# Mutating a nanobody against a VOC family protein

The target was a VOC family protein from Synechococcaceae: MTLGLVSIATPDLSRLQAFYQELLGTGPVAVIPEIYVEFQLSGLRLGLYRSHHPDFVAQPGAISICLQVKSLQAFLQNPSLQGLHLSPERHAEHGKEVDCCDPDGNRIVIHEPSPQFWSWLQHAGEC

The starting nanobody, numbered sequentially along its chain, was: QVQLVETGGGSVQAGDSLTLSCAASERNSRIYLVGWYRQVPGKEREPVAALHLLINLANYADSVEGRFTISRDNAKNTMYLRMSSLKPEDTAVYYCAAYETVTIDTVKEYWGQGTQVTVSS

Modelled complex:
Amino acid sequence: MTLGLVSIATPDLSRLQAFYQELLGTGPVAVIPEIYVEFQLSGLRLGLYRSHHPDFVAQPGAISICLQVKSLQAFLQNPSLQGLHLSPERHAEHGKEVDCCDPDGNRIVIHEPSPQFWSWLQHAGEC
Amino acid sequence: QVQLVETGGGSVQAGDSLTLSCAASERNSRIYLVGWYRQVPGKEREPVAALHLLINLANYADSVEGRFTISRDNAKNTMYLRMSSLKPEDTAVYYCAAYETVTIDTVKEYWGQGTQVTVSS
């Protein structure tokens, strides 16, 4: 079993924290105000940090985050997401998805895997 | 249970340097994030610096950026805050904090009792 931590540098931590808190529908598991924030997903930790370091500035379009959810319809019914600019829904054999951008310009894909793919993802996390 | 103890506080003059230490009572490999906070009487405790141990990344509050350095000595199980170019507004009680991953989705916080730093004009 492999567990991951992805860390995203941001010039405005409050803004990015608020966005991900609304998007994920949960509060962070660790907060050092204005310095570092962490969310826990199933099998992935997502860290957000404020950076003054030139090697860790936000780079719009440099990363893409795929959030895999059980139901795209249910995820998008969250009232906290009403202000998001979402792409048209796309369909493929692996599932269906939409995308948007976070306030720093990073791309986010919200993906509902097909039932077979979803079952496989759950078993992979269990080993 | 981890206990954190700060030492190294004291009174100094503006422009001086001071190094704070935070010793942990036992080694805990699940601690992945450490930090320093400070509190002026009558105000809320505010973060000063953080060190993410997995990615070795140090970050600082704007007010101390360029003057303070957070570091850790793994062999001594001790975290440090080196404070240089101290100003009277840096006067506060300084607290160290540590964050432990207890389960895959649970983080526990540990706090020291604090050490006083006083910077005179």
């Amino acid at each position: 079993m492999t567990l991951g931590l992805v860390s995203i540098a941001t010039p405005d931590l409050s803004r990015l924290q608020a966005f991900y808190q609304e998007l994920l529908g949960t509060g962070p598991v660790a907060v050092i105000p204005e310095i570092y924030v962490e969310f826990q997903l199933s099998g992935l930790r997502l860290g957000l940090y404020r950076s003054h370091h030139p090697d860790f500035v936000a780079q719009p379009g440099a990363i893409s985050i795929c959030l895999q959810v059980k139901s795209l319809q249910a995820f998008l019914q969250n009232p906290s997401l009403q202000g998001l600019h979402l792409s048209p829904e796309r369909h493929a054999e692996h599932g269906k998805e939409v995308d948007c951008c976070d306030p720093d310009g990073n791309r986010i894909v919200i993906h509902e895997p097909s039932p077979q793919f979803w079952s496989w993802l759950q078993h992979a996390g269990e080993c | 249970q981890v206990q954190l103890v700060e030492t190294g506080g004291g009174s100094v003059q503006a422009g001086d340097s001071l190094t704070l230490s935070c010793a942990a009572s036992e080694r805990n490999s699940r601690i992945y994030l450490v930090g320093w906070y400070r509190q002026v009487p009558g105000k809320e405790r505010e973060p000063v610096a953080a060190l993410h141990l997995l990615i070795n990344l140090a970050n600082y509050a704007d007010s101390v950026e360029g003057r303070f350095t957070i570091s850790r000595d793994n062999a001594k199980n001790t975290m440090y805050l080196r404070m240089s170019s101290l100003k009277p507004e840096d006067t506060a009680v300084y607290y160290c904090a540590a964050y432990e991953t207890v389960t895959i989705d649970t983080v526990k916080e540990y706090w020291g009792q604090g050490t006083q730093v006083t910077v005179s004009s």

All structures and binding effects were predicted from modelled interfaces, not measured.

## Y32G+H52Y+L54I

In the starting nanobody, the first baseline, Y32 of CDR1 hydrogen-bonded to target E38. In CDR2, H52 hydrogen-bonded to target Y36, and L54 grazed target L5. The mutations were predicted to make the nanobody bind far worse and were dropped. No reliable pose emerged, but replacing two hydrogen-bonding rings at once may have removed important support.

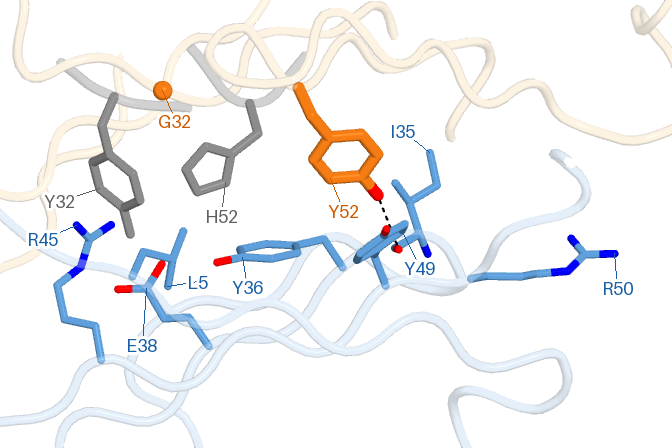
Binder H52Y and Y32G near target Y36 and E38, with old side chains gray, new ones orange and target residues blue. Throughout, dashed lines are the polar contacts of just the one model drawn; the discussion ignores those that don't recur across predictions.

## L57I+D105L

Binder L57 in CDR2 lay against target Y49 and F56, and D105 in CDR3 against target Q40. For this variant, predicted binding strength shrank, and the baseline stood. Its placement was uncertain. Isoleucine branches closer to the backbone than leucine and might have fitted the aromatic pair less well.

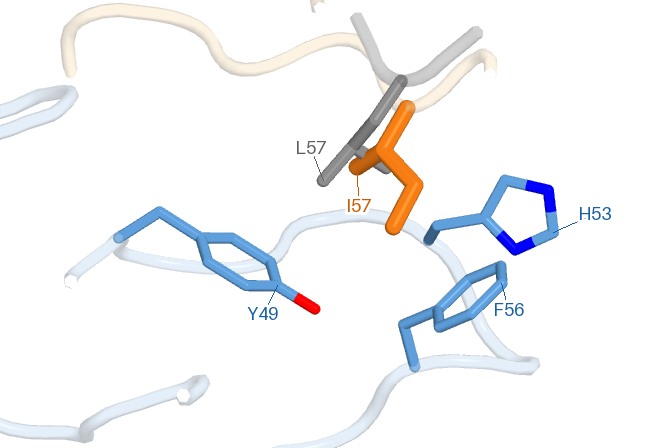
Binder L57I with target Y49, H53 and F56.

## L57F+N59F+Y99I

Binder L57 touched target Y49 and F56, N59 in CDR2 skimmed target I35, Y49, R50 and S51, and Y99 in CDR3 rested on target I32. Adding these mutations was expected to weaken binding, and none was kept. The complex could not be modelled convincingly, leaving crowding by two new CDR2 rings as a conjecture.

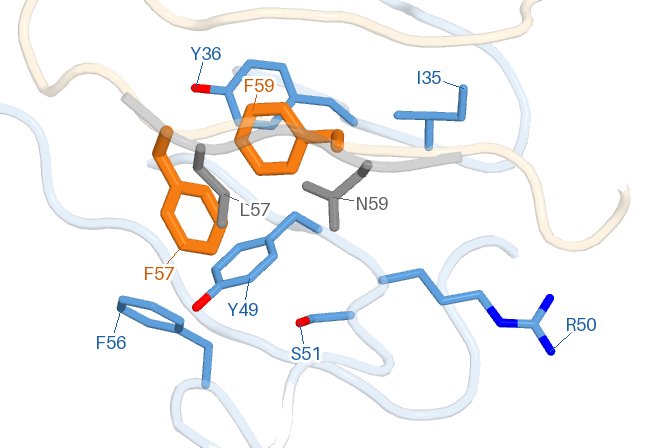
Binder N59F and L57F with target I35, Y49 and F56.

## L54A+D105N

Binder L54 only brushed target L5, while D105 leaned on target Q40. The computed verdict was detrimental, so the baseline held. No dependable structure showed whether the shorter side chain or the lost charge mattered more.

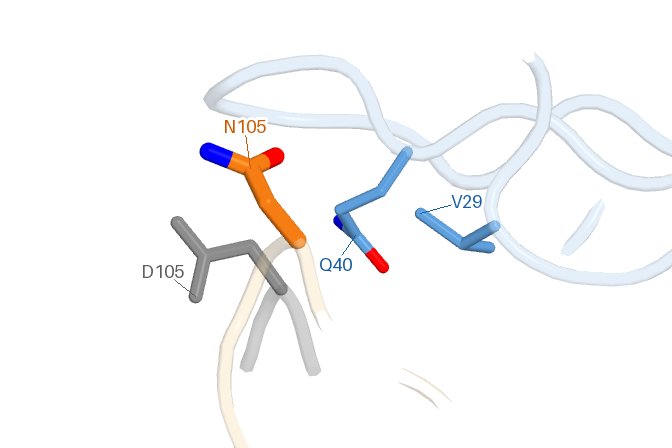
Binder D105N with target V29 and Q40.

## Y32K+I55L+D105A

Binder Y32 hydrogen-bonded to target E38, I55 in CDR2 grazed target S7, and D105 met target Q40. These mutations made the nanobody bind far worse in prediction and were discarded. Lysine could in principle pair with target E38, but no credible pose supported this. A flexible charged chain may have been a poor substitute for a flat ring.

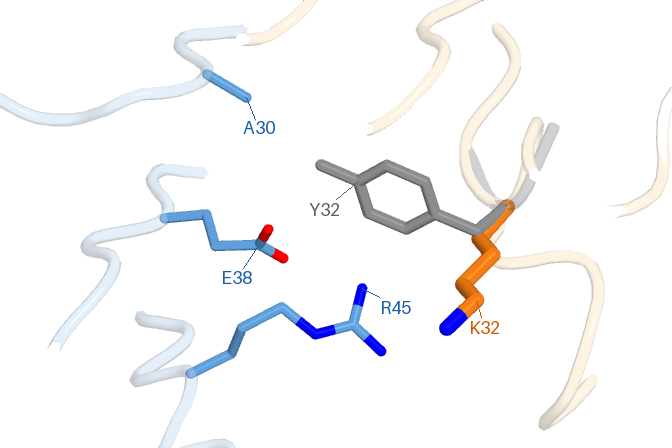
Binder Y32K, laid onto the baseline pose, with target A30, E38 and R45.

## N59L+T101Q

Both binder residues made only marginal contact, N59 with target I35, Y49, R50 and S51, and T101 in CDR3 with target R45. Predicted binding strength grew, and the variant became the baseline. L59 nestled against target I35, Y36, Y49 and S51, whereas Q101 merely skimmed target E38, Q40 and R45. Leucine probably suited its largely hydrophobic patch better than an amide, although the mutations were not tested separately.

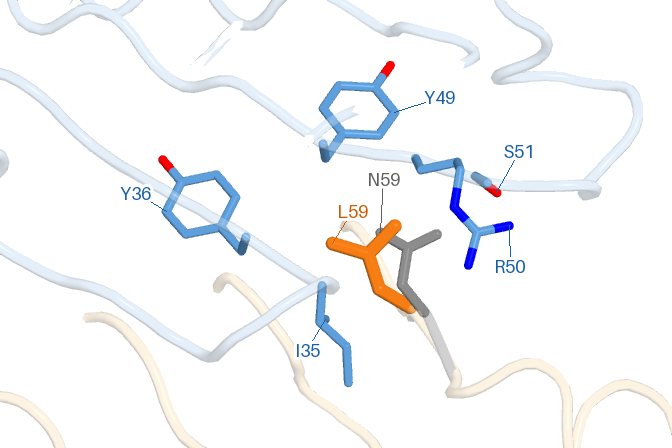
Binder N59L with target I35, Y36, Y49 and S51.

## Y32S+L54P+L59V

Binder Y32 still bonded to target E38, L54 now brushed target R45, and L59 covered the patch around target I35. Adding these mutations was expected to make binding much weaker, and they were dropped. Without a trustworthy pose, the lost ring, a proline-constrained loop and valine's shorter reach all remained possible causes.

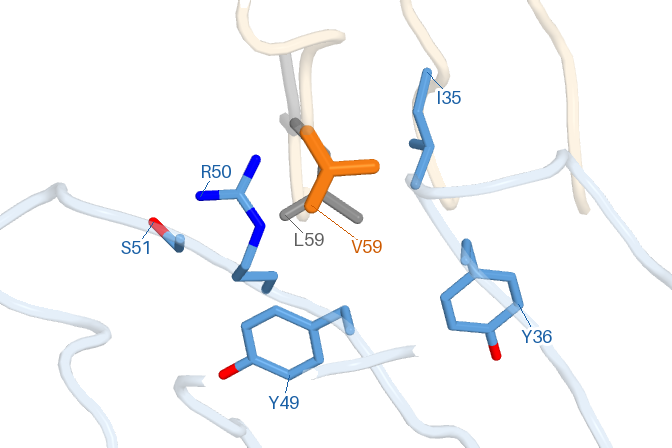
Binder L59V with target I35, Y36 and Y49.

## Y32M+Y99F+D105G

Binder Y32 engaged target E38, Y99 rested on target I32, and D105 lightly touched target V29 and Q40. The variant was computed to be detrimental and was set aside. F99 kept the I32 contact and G105 grazed V29, but M32 found no stable partner. Lost packing and hydrogen bonding at target E38 offered the likeliest explanation.

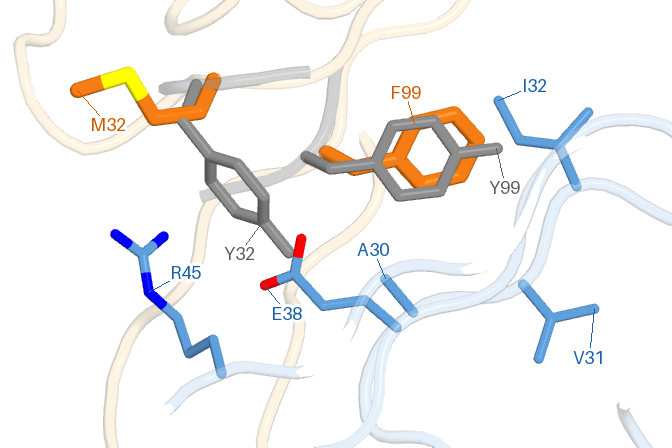
Binder Y32M and Y99F with target A30, I32 and E38.

## L59N+Y99W+I104V

Binder L59 contacted target I35, Y36, Y49 and S51. In CDR3, Y99 met target I32 and I104 met target Q40. The mutations made the modelled nanobody bind worse, leaving the baseline unchanged. N59 hydrogen-bonded to the backbone of target R50 but lost its packing on both tyrosines. W99 stayed on target I32, joined by binder Y37, and the V104 backbone bonded to target Q40. The new bonds apparently did not repay the lost hydrophobic contact.

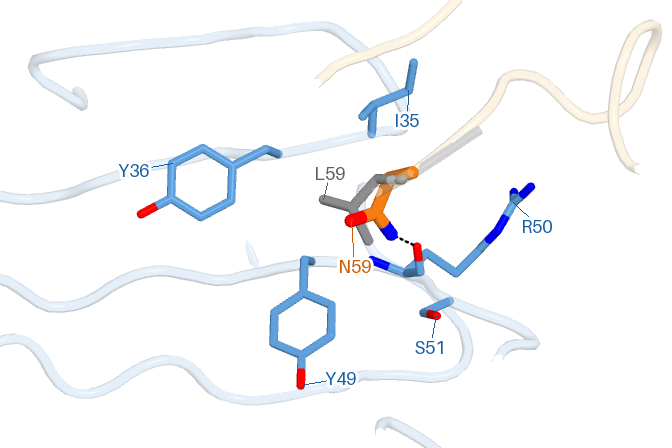
Binder L59N with target I35, Y36, Y49 and R50.

## Y32F+I55Q+Y99W

Binder Y32 hydrogen-bonded to target E38, I55 lay against target L5, and Y99 against target I32. Predicted binding strength rose, and all three mutations entered the baseline. Q55 preserved the L5 contact while adding hydrogen bonds to target S7 and Y36. F32 gave up its hydrogen bond but pressed against target A30 and E38, and W99 shared target I32 with binder Y37. An amide reaching two hydroxyl-bearing residues plausibly helped, though its share was not isolated.

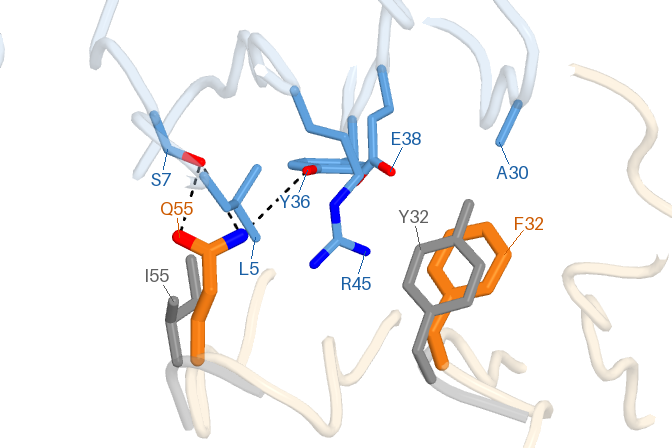
Binder I55Q and Y32F with target L5, S7, A30, Y36 and E38.

## L54I+L57M

Binder L54 scarcely reached target R45, and L57 rested on target Y49. Adding these mutations was expected to leave binding about the same, so the baseline was retained. I54 made no persistent contact, while M57 touched target Y36 as well as Y49. Both sites seemed to tolerate a hydrophobic residue of similar size, and the extra contact brought no evident gain.

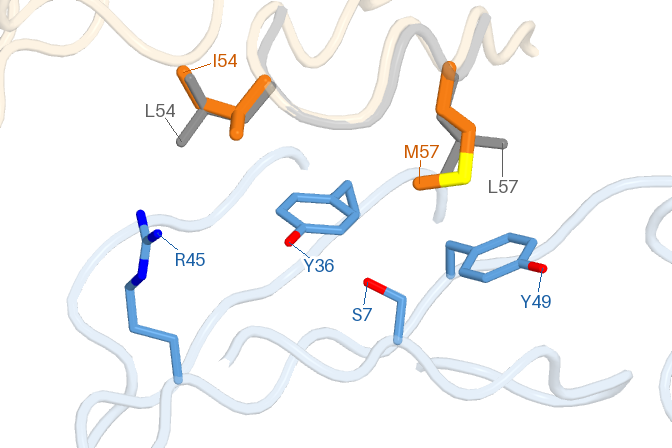
Binder L57M and L54I with target Y36, R45 and Y49.

## L33T+L54H+V107L

Binder L33 in CDR1 bridged target I32 and Y36, L54 grazed target R45, and V107 in CDR3 sat on target V29. The computed verdict was strongly detrimental, and nothing was kept. The pose was unresolved, but a smaller, more polar threonine may have covered the hydrophobic I32 and Y36 surface poorly.

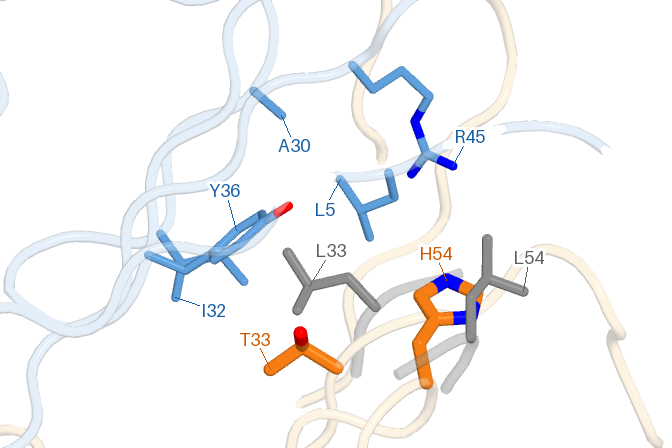
Binder L33T and L54H with target I32, Y36 and R45.

## L33K+L54Y+L57V

Binder L33 lay against target I32 and Y36, L54 brushed target R45, and L57 touched target Y49. The mutations were predicted to make the nanobody bind far worse and were rejected. No convincing complex emerged. Burying lysine's charge against a nonpolar surface could have been costly, as could shortening residue 57.

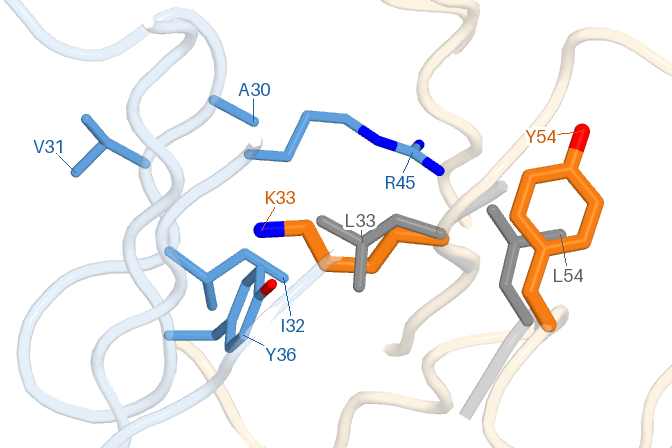
Binder L54Y and L33K, laid onto the baseline pose, with target I32, Y36 and R45.

## L59A+Q101N+V107F

Binder L59 covered target I35, Y36 and Y49, Q101 skimmed target E38 and Q40, and V107 met target V29. Predicted binding strength shrank sharply, and the baseline stood. The geometry was uncertain, but alanine may have left a gap while phenylalanine overfilled the space beside target V29.

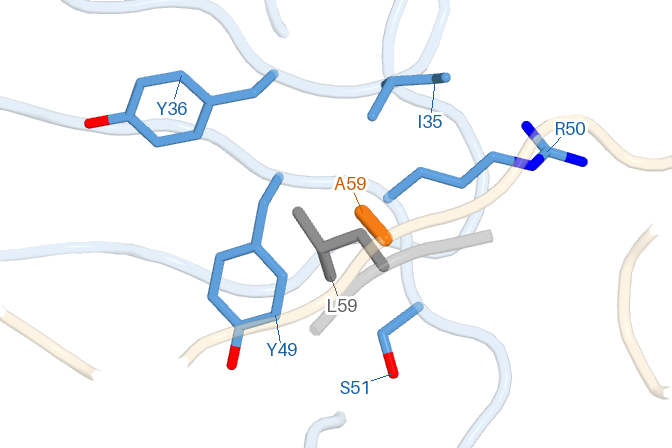
Binder L59A with target I35, Y36 and Y49.

## F32I+L59Q+V107I

Binder F32 contacted target A30 and E38, L59 the patch around target I35, and V107 target V29. Adding these mutations was expected to weaken binding greatly, and none was retained. No reliable pose was available, although the result echoed earlier losses on removing the ring at 32 or making 59 polar.

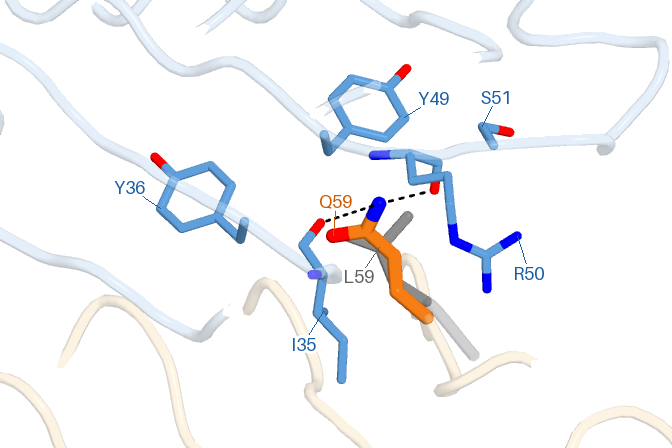
Binder L59Q with target I35, Y36 and Y49.

## L33E+L54W+L57M

Binder L33 spanned target I32 and Y36, L54 grazed target R45, and L57 leaned on target Y49. The variant was computed to be highly detrimental and was dropped. It could not be placed with confidence. Because L57M had been tolerated alongside L54I, suspicion fell on the charge at 33 or the bulk at 54.

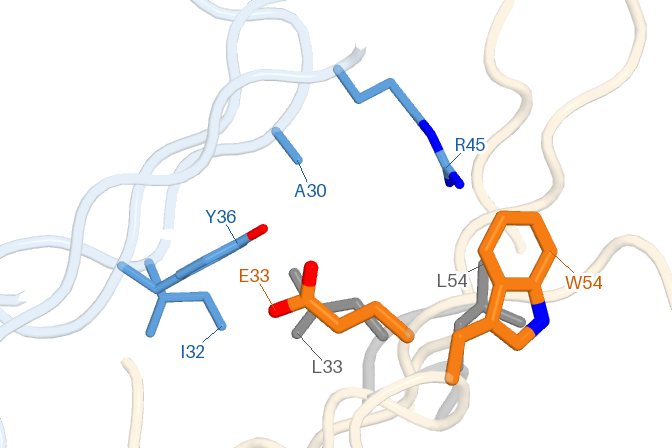
Binder L33E and L54W with target I32, Y36 and R45.

## L33V+L59V

Both binder leucines touched target Y36, with L33 also on target I32 and L59 on target I35 and Y49. The mutations made the nanobody bind far worse in prediction, so the leucines stayed. V33 kept both partners, but V59 lost target Y36. Binder Q55 also lost its hydrogen bond to that tyrosine, and framework P47 lost its packing against target I32 and P33. The shorter side chains may have altered how the whole nanobody sat.

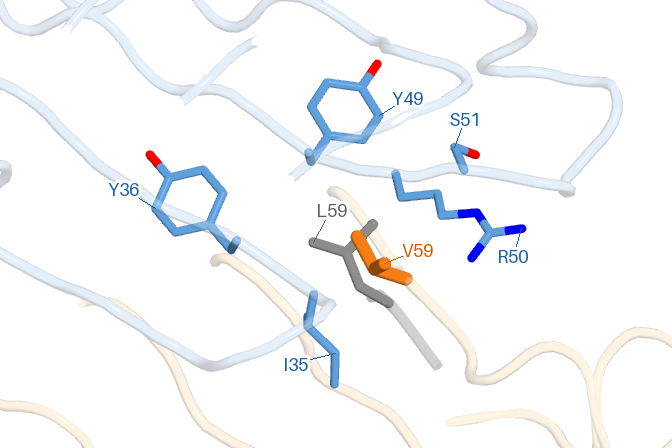
Binder L59V beside target I35, Y36 and Y49.

## V34I+D105G+E109K

Binder V34 in CDR1 and E109 in CDR3 had no lasting target contact, and D105 only brushed target V29. Predicted binding strength grew, and the variant became the baseline. The G105 backbone and binder Q101 both hydrogen-bonded to target Q40, while binder Y37 lost its packing on target I32. Glycine may have let CDR3 settle against Q40. However, D105G had also appeared in a losing variant, and I34 and K109, though still without stable contacts, could have acted indirectly.

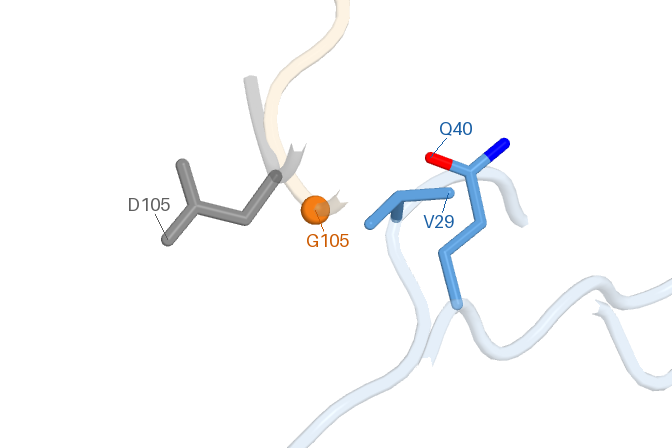
Binder D105G with target V29 and Q40.

## Y32F+V34I+I55Q+N59L+Y99W+T101Q+D105G+E109K

The best design carried these mutations, had a confidently modelled interface, and was predicted to bind far better than the starting nanobody.

Its sequence was: QVQLVETGGGSVQAGDSLTLSCAASERNSRIFLIGWYRQVPGKEREPVAALHLLQNLALYADSVEGRFTISRDNAKNTMYLRMSSLKPEDTAVYYCAAWEQVTIGTVKKYWGQGTQVTVSS

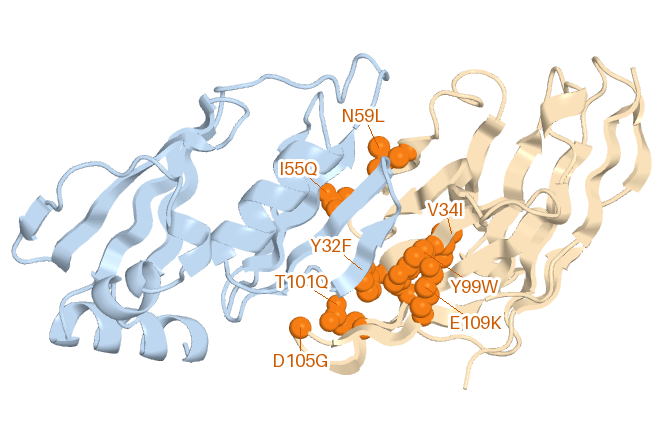
The final complex, with the target pale blue, the binder pale orange and side chains that differ from the start as orange spheres.

The predictions favored a hydrophobic core around target I32, I35, Y36 and Y49. Binder leucines 33 and 59 flanked target Y36, supported by leucine or methionine at 57, an aromatic residue at 99, framework P47, and V107 on target V29. They also favored an aromatic ring at binder 32, although F32 was not among the final model's main contacts.

Polar partners completed the favored interface. Binder H52 bonded to target Y36 and E38, Q55 to target S7 and Y36, and Q101 and the G105 backbone to target Q40. Binder D62 formed a salt bridge with target R50.

Since mutations always came in groups, the warnings for single positions remained inferences. The predictions argued against removing the ring at binder 32, placing shorter, polar or charged residues at 33, using shorter or polar residues at 59, branching near the backbone at 57, and enlarging V107.